# Mutating an antibody Fv against FlgN

The target is the flagella synthesis protein FlgN from Enterobacteriaceae.

Target sequence: MTRLSEILDQMTAVLNDLKTVMDAEQQQLSVGQINGSQLQRITEEKSSLLATLDYLEQQRRLEQKRAAQRKR

Starting Fv, with heavy (HC) and light (LC) chains each numbered sequentially: VH: EVQLQQSGPELVKPGASVKISCKTSGYTSDDSNMYWVKQSLGKSLEWIGGNSPLLDRTTYKQFFKGKATLTVDKSSSTAYMELRSLTSEDSAVYYCARDDIDSGIPMAFWGQGTSVTVSS VL: DIVMTQSQKFMSTSVGDRVSVTCKSSQNVLNNLAWYQQKPGQSPKALIYSASNRASGVPDHFTGSGSGTDFTLTISNVQSADLAEYFCQQSLYIPSTFGGGTKLEIK

This is the structural model for those sequences.
Amino acid sequence: MTRLSEILDQMTAVLNDLKTVMDAEQQQLSVGQINGSQLQRITEEKSSLLATLDYLEQQRRLEQKRAAQRKR
Amino acid sequence: EVQLQQSGPELVKPGASVKISCKTSGYTSDDSNMYWVKQSLGKSLEWIGGNSPLLDRTTYKQFFKGKATLTVDKSSSTAYMELRSLTSEDSAVYYCARDDIDSGIPMAFWGQGTSVTVSS
Amino acid sequence: DIVMTQSQKFMSTSVGDRVSVTCKSSQNVLNNLAWYQQKPGQSPKALIYSASNRASGVPDHFTGSGSGTDFTLTISNVQSADLAEYFCQQSLYIPSTFGGGTKLEIK
């Protein structure tokens, strides 16, 4: 398995987690009485997953640069 | 060979700031990520954050936002961590560590550590 | 934050023995798990990355195994130079997190 394909698999796993959290956020916002502490926990989890995806994107771009250097 | 050379020990009073340096030598790529790790006496390692020089990006563990500032000077191959508003809880050994982009080994290179002691 | 649990803080063994250090993550981290060795008074040293790959120059009596949530560092034919603390680390999720460490003592 190549390093790039490993990074893409990692991004896929984290994107699936993010989808679950966003579904929970949508459900929480659609109820008649919003639970503020639960919404805060969901928001914090979403922010953490977005930071993880940003970091994985950094790793993907670094790996692409490394692959380009090997072609030279 | 690759070496990460950190600045020397710091003995400081509460409320002060310190700036720790980490210079890379012997490595031809300035694009590999640099990380900072805290180790308090008798405790585990704690990831603080890191810099991506390629992407000009910095990532922090949330707890360390506002406590630590991580910067990179590409021209000198030196990374810096500034710790502000120091308390006794900040007393620790701080390490820099860096990926080996050529071999793909994460956090392959470690500095010797910088001891920070905050005395009341 | 993902909690990395090393259930034994201390392990005592003898030269020539086989020892296993365990690490459990609170969530699936795929194979994004590293092991580090820290000898007294020294910086951590990379041993294993991606759960089972040895870092450069690491002797082959260190073996990493596991995936998902359960990981093991196995040290076969323990030597006196293996006196150290061993840490696991997941780096899939931000913030990256370390286990609490396992101190290996040699009788």

All structures and effects described here are computational predictions, judged at the binding interface, and none has been measured.

## Step 1: HC L55→W

HC L55→W is predicted to be strongly deleterious. In CDR-H2, the leucine rests against target Q58 and R61. With tryptophan, the Fv cannot be placed reliably, so excess bulk is only a possible explanation. The starting Fv remains the working design.

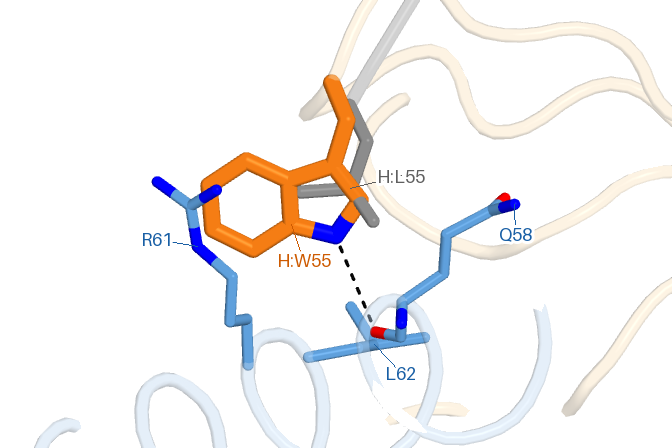
HC L55→W near target Q58, R61 and L62, with the old side chain gray, the new one orange and target residues blue. In every panel, a dashed line is a polar contact in that particular model; the text goes by what most predictions agree on, which may be fewer bonds.

## Step 2: HC T59→R / HC I101→Y / HC S103→R

Together, these mutations are predicted to be deleterious. HC R59 trades a hydrogen bond to target Q58 for contacts with D54 and Y55, including a salt bridge to D54. HC Y101 keeps the isoleucine's contacts with target L62 and R66, while HC R103 only grazes R3 and R66. The contacts do not explain the loss, and the set is dropped.

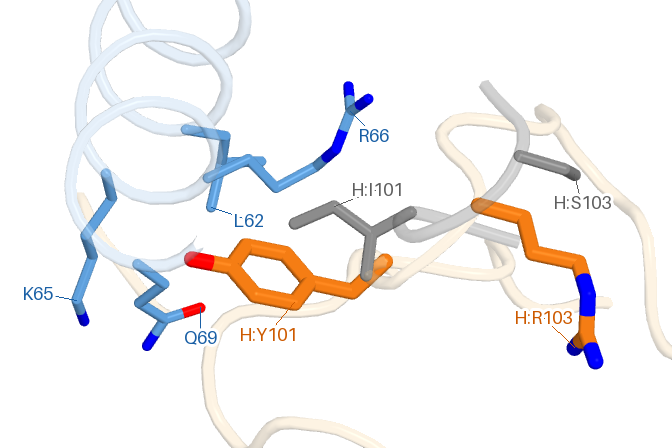
HC I101→Y / HC S103→R beside target L62, K65, R66 and Q69.

## Step 3: HC S52→T

The prediction for HC S52→T is beneficial. This CDR-H2 serine hardly reaches target Q58, whereas threonine hydrogen-bonds to Q58 and Q59. Its added methyl group may help orient the hydroxyl toward these amides. Elsewhere, LC L30 gains packing against target A13. HC T52 enters the working design.

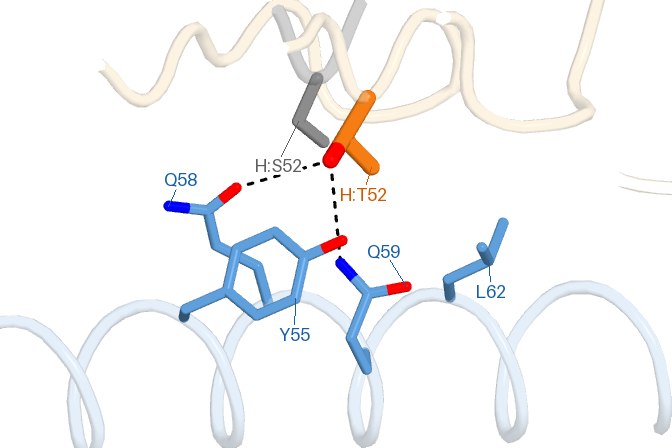
HC S52→T among target Y55, Q58, Q59 and L62.

## Step 4: HC L55→Y

A strongly deleterious effect is predicted for HC L55→Y. Leucine lies against target Q58, R61 and K65, but tyrosine meets E57 instead. The Fv shifts, and HC N33 loses its hydrogen bond to target Q59. Taken with the tryptophan result, this suggests that large aromatic rings fit poorly here. Leucine stays.

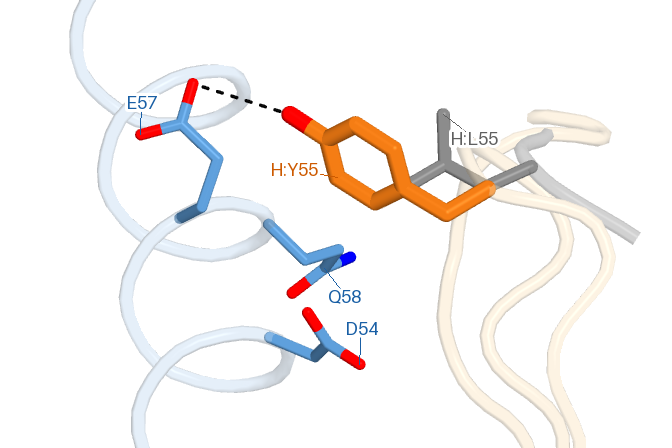
HC L55→Y near target D54, E57 and Q58, with the old binder overlaid on the new pose.

## Step 5: HC S32→A / HC I101→V / LC L30→F

This combination is predicted to be beneficial. In CDR-L1, LC F30 covers target Q10 and A13 as leucine did, but offers a broader surface. HC V101 makes a backbone hydrogen bond to target R66 in place of the isoleucine's packing, and HC position 32 has no stable contact before or after.

Elsewhere, LC L92 gains target L56, and HC N33 switches its hydrogen bond from target Q59 to Q58. This step cannot assign credit to one mutation, and all three are carried forward.

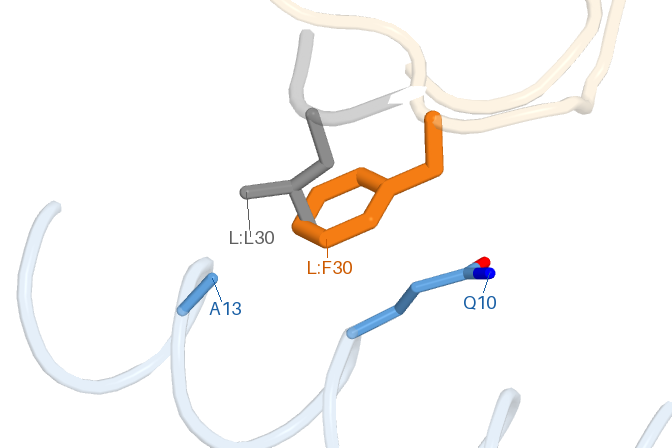
LC L30→F beside target Q10 and A13.

## Step 6: HC R57→K / HC G104→A / LC N32→D

These changes are predicted to be strongly deleterious, and none is kept. HC K57 preserves the salt bridge to target D54, while HC A104 loses the glycine's faint contact with R66. LC D32 gives up the hydrogen bond to target Q10. That may matter, since an aspartate side chain lacks asparagine's hydrogen-bond donor, but its effect is not isolated.

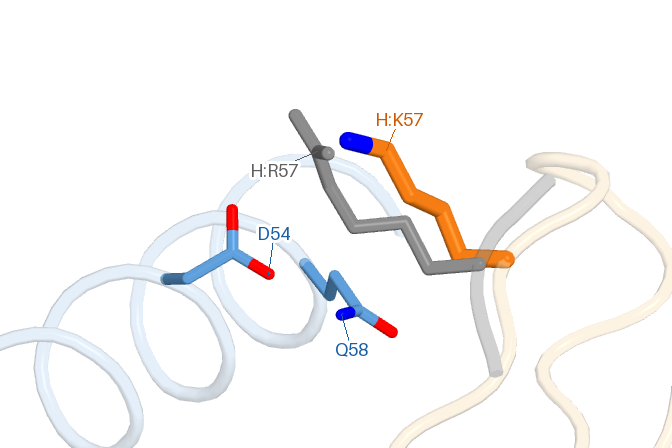
HC R57→K near target D54 and Q58, with the old binder overlaid on the new pose.

## Step 7: HC N33→W / HC R57→F / LC P95→G

The predicted effect of this trio is strongly deleterious. HC W33 leans on target Y55 instead of hydrogen-bonding to Q58, and HC F57 exchanges the salt bridge to target D54 for packing against A51. LC G95 loses a marginal contact with target S48 and may loosen CDR-L3. The new packing seems a poor substitute for the polar bonds. The working design is unchanged.

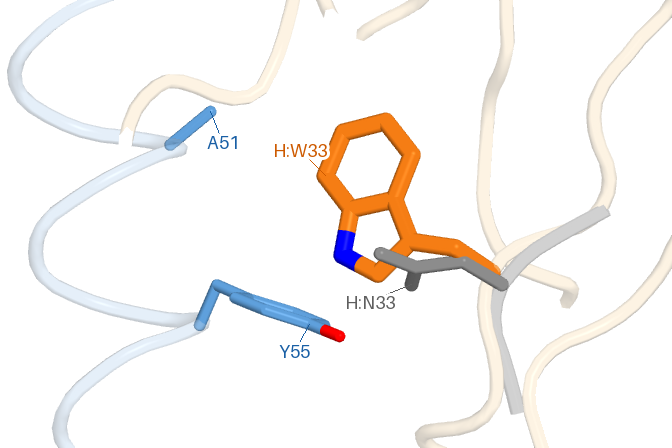
HC N33→W near target A51 and Y55, with the old binder overlaid on the new pose.

## Step 8: LC F30→N

LC F30→N is predicted to be highly deleterious. The ring's packing against target Q10 and A13 dwindles to a brush with A13, and LC L92 loses target L56. A small polar amide probably cannot cover this helical surface as a large hydrophobic group does. Phenylalanine is retained.

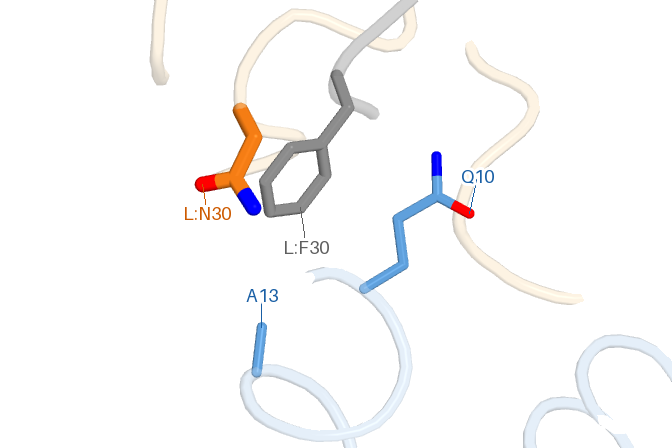
LC F30→N beside target Q10 and A13.

## Step 9: LC L92→V

For LC L92→V, the prediction is deleterious. This CDR-L3 leucine packs against target L56, whereas valine contacts Q10. The shorter, β-branched side chain appears unable to reach the hydrophobic partner, and the working design keeps leucine.

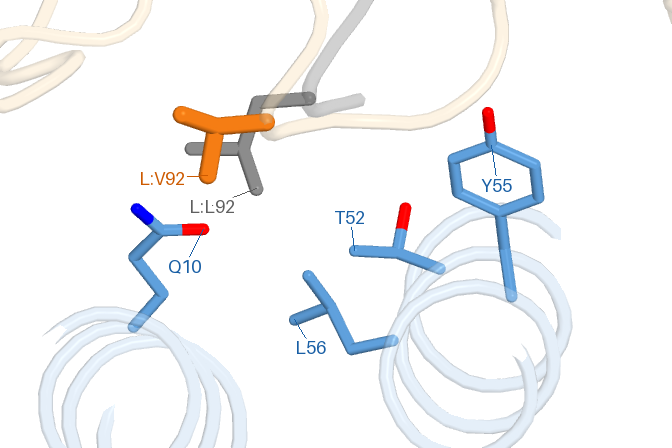
LC L92→V among target Q10, T52, Y55 and L56.

## Step 10: HC G104→D

HC G104→D is predicted to be beneficial. The CDR-H3 glycine only skims target R66. Aspartate packs against R66 and forms salt bridges with it and with target R3. The like charge of target E63 lies close, but attraction to the arginines apparently outweighs it. HC D31 and HC V101 also gain packing against target L62. The mutation joins the working design.

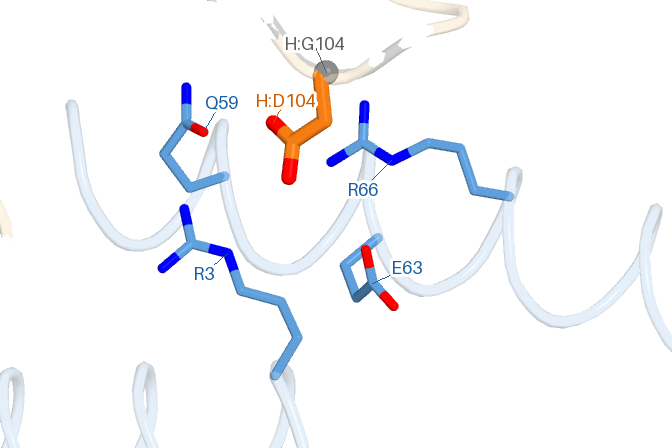
HC G104→D among target R3, Q59, E63 and R66.

## Step 11: HC L54→M

Methionine at HC position 54 is predicted to be strongly deleterious. The CDR-H2 leucine nestles against target Q58, R61 and L62, while methionine touches L62 and K65 in a shifted pose. HC D31 loses its salt bridge to target K65. Leucine stays, and its shape seems to matter beyond its hydrophobicity.

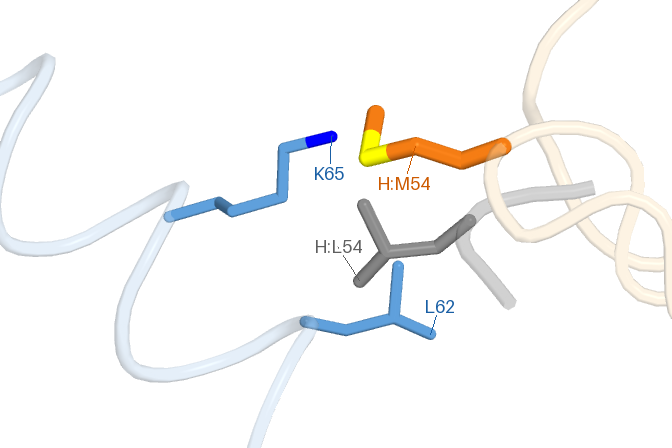
HC L54→M near target L62 and K65, with the old binder overlaid on the new pose.

## Step 12: HC L55→Y / LC L92→R / LC P95→V

This set is predicted to be highly deleterious and is discarded. Beforehand, HC L55 contacts target D54, Q58 and R61, LC L92 contacts L56, and LC P95 grazes S48. The mutant has no trustworthy pose from which to read contacts. HC L55→Y already fares badly alone, so it is a plausible contributor.

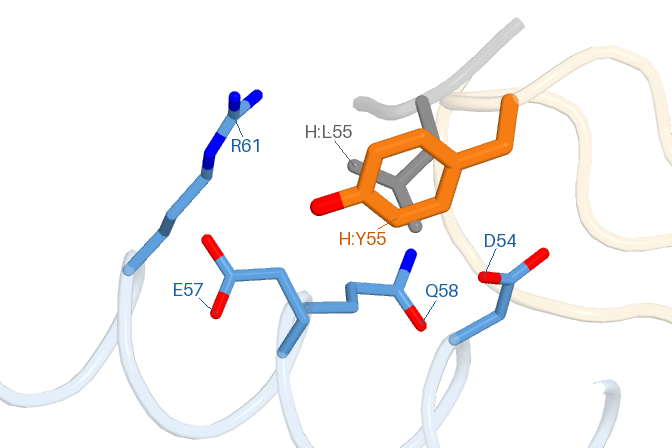
HC L55→Y with target D54, E57, Q58 and R61.

## Step 13: HC D31→F / HC L54→V / LC L92→S

Jointly, these mutations are predicted to be strongly deleterious. HC F31 spreads over target L62, K65, R66 and Q69 but forfeits the K65 salt bridge. HC V54 loses target Q58 and R61, LC S92 loses target L56, and the pose moves. Wider packing at one position apparently cannot offset these losses. None is adopted.

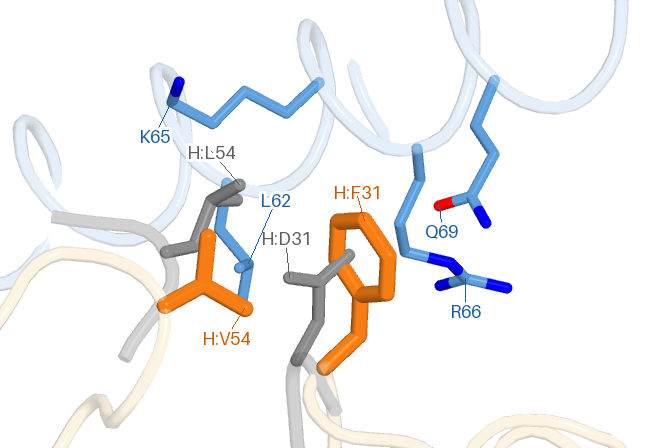
HC D31→F / HC L54→V near target L62, K65, R66 and Q69, with the old binder overlaid on the new pose.

## Step 14: HC L54→P / HC D104→Y / LC Y93→R

The prediction for this group is strongly deleterious. HC P54 retains only target L62. HC Y104 replaces the aspartate's salt bridges with packing against target R3 and a hydrogen bond to R70. LC R93 gains salt bridges to target D17 and E45 but loses the tyrosine's contact with V14. The Fv shifts, so blame is hard to divide, and the working design stands.

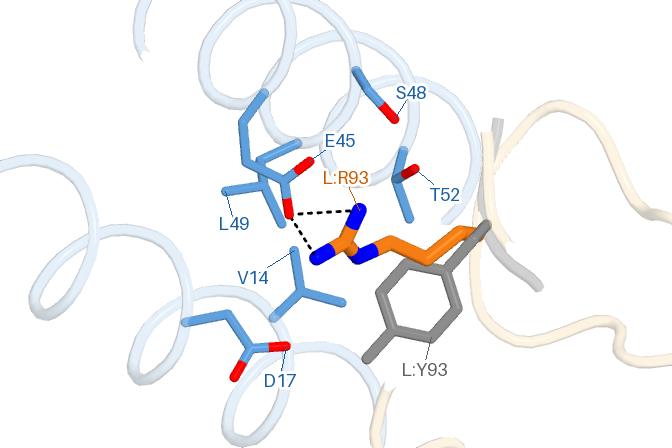
LC Y93→R among target V14, D17, E45, L49 and T52.

## Step 15: LC N32→Y

LC N32→Y is predicted to be highly deleterious. The CDR-L1 asparagine hydrogen-bonds to target Q10, whereas tyrosine packs against it. The pose changes, and HC D31 loses target L62 and K65, suggesting that accommodating the ring disturbs distant contacts. Asparagine is kept.

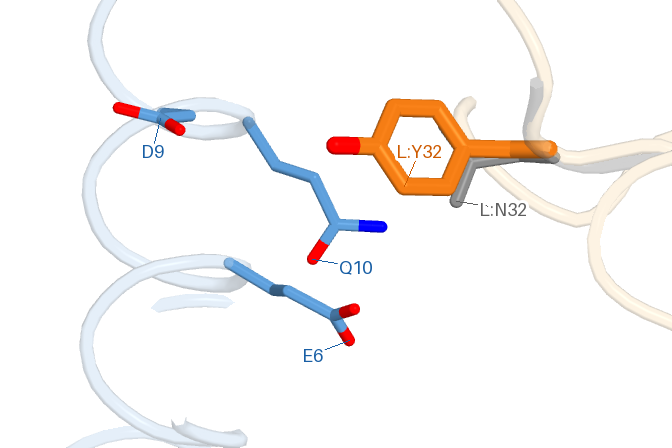
LC N32→Y near target E6, D9 and Q10, with the old binder overlaid on the new pose.

## Step 16: HC T52→G / LC F30→L / LC I94→Y

A strongly deleterious outcome is predicted for these mutations. HC G52 largely lets go of target Q58, and LC L30 keeps target Q10 but loses A13. LC Y94 reproduces the isoleucine's contacts with target A51, T52 and Y55. The smaller residues are the likelier causes, though neither is isolated. The set is rejected.

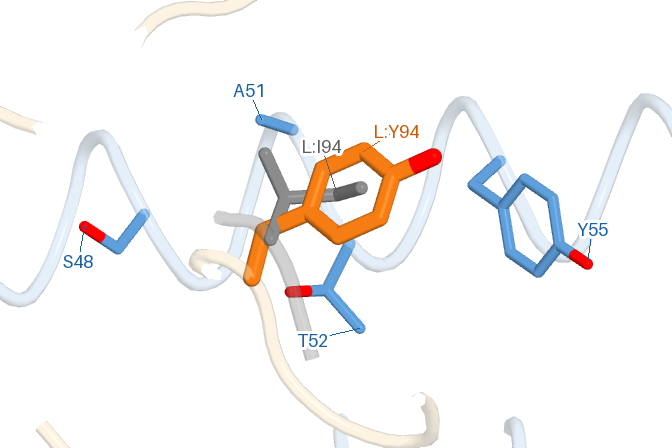
LC I94→Y among target S48, A51, T52 and Y55.

## Step 17: HC L55→V / HC V101→Q / LC L92→I

This combination is predicted to be strongly deleterious and is not kept. HC V55 loses target D54, HC Q101 packs against target R66 instead of L62, and LC I92 moves from target L56 to Q10. Valine at LC position 92 makes the same switch, which hints that β-branching suits that site poorly.

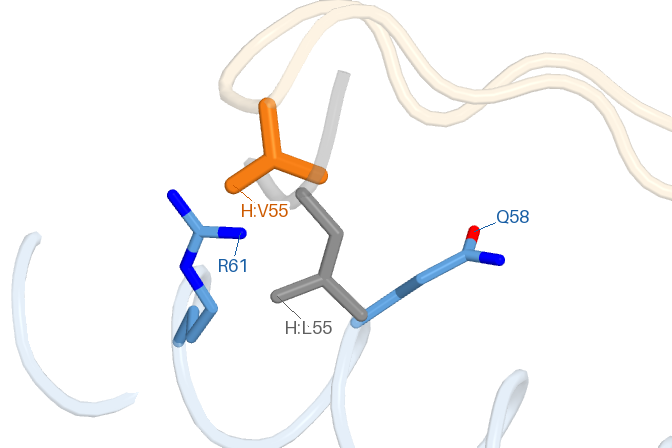
HC L55→V near target Q58 and R61, with the old binder overlaid on the new pose.

## The final design

The best design is the one from step 10, carrying HC S32→A / HC S52→T / HC I101→V / HC G104→D / LC L30→F. Together these are predicted to be strongly beneficial relative to the start, and the interface is modelled with confidence.

Final sequences: VH: EVQLQQSGPELVKPGASVKISCKTSGYTSDDANMYWVKQSLGKSLEWIGGNTPLLDRTTYKQFFKGKATLTVDKSSSTAYMELRSLTSEDSAVYYCARDDVDSDIPMAFWGQGTSVTVSS VL: DIVMTQSQKFMSTSVGDRVSVTCKSSQNVFNNLAWYQQKPGQSPKALIYSASNRASGVPDHFTGSGSGTDFTLTISNVQSADLAEYFCQQSLYIPSTFGGGTKLEIK

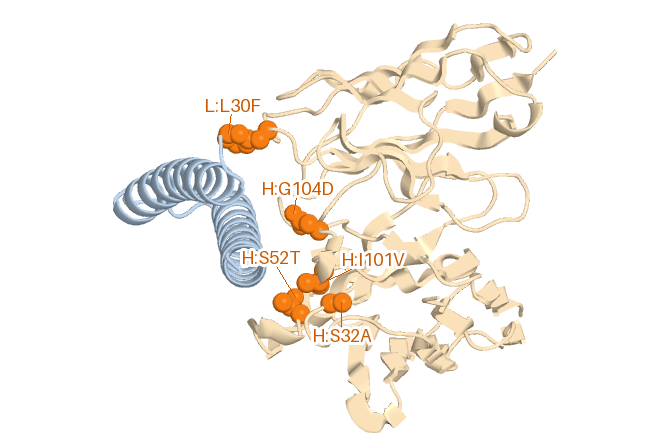
The final complex, with the target pale blue, the binder pale orange and side chains that differ from the start as orange spheres.

## What FlgN wants from a binder

Along the target helix bearing D54, Q58, R61 and L62, the predictions favor leucines at HC 54 and 55, with compact polar residues, HC T52 and HC N33, meeting Q58. They also favor complementary charges around this patch. HC D104 pairs with target R3 and R66, HC D31 with K65, and HC R57 with D54, although only HC D104 is tested alone.

On the light chain, they favor a large hydrophobic residue at LC 30 over target Q10 and A13, a small amide at LC 32 for Q10, and leucine at LC 92 to reach L56. LC Y93 packs against target V14 and L49 and hydrogen-bonds to D17, while LC I94 covers target A51, T52 and Y55.

The predictions argue against aromatic rings at HC 55, tyrosine at LC 32, asparagine at LC 30, and even conservative replacements of HC L54 or LC L92. A new local contact often comes with losses elsewhere, so each mutation is best judged across the whole interface.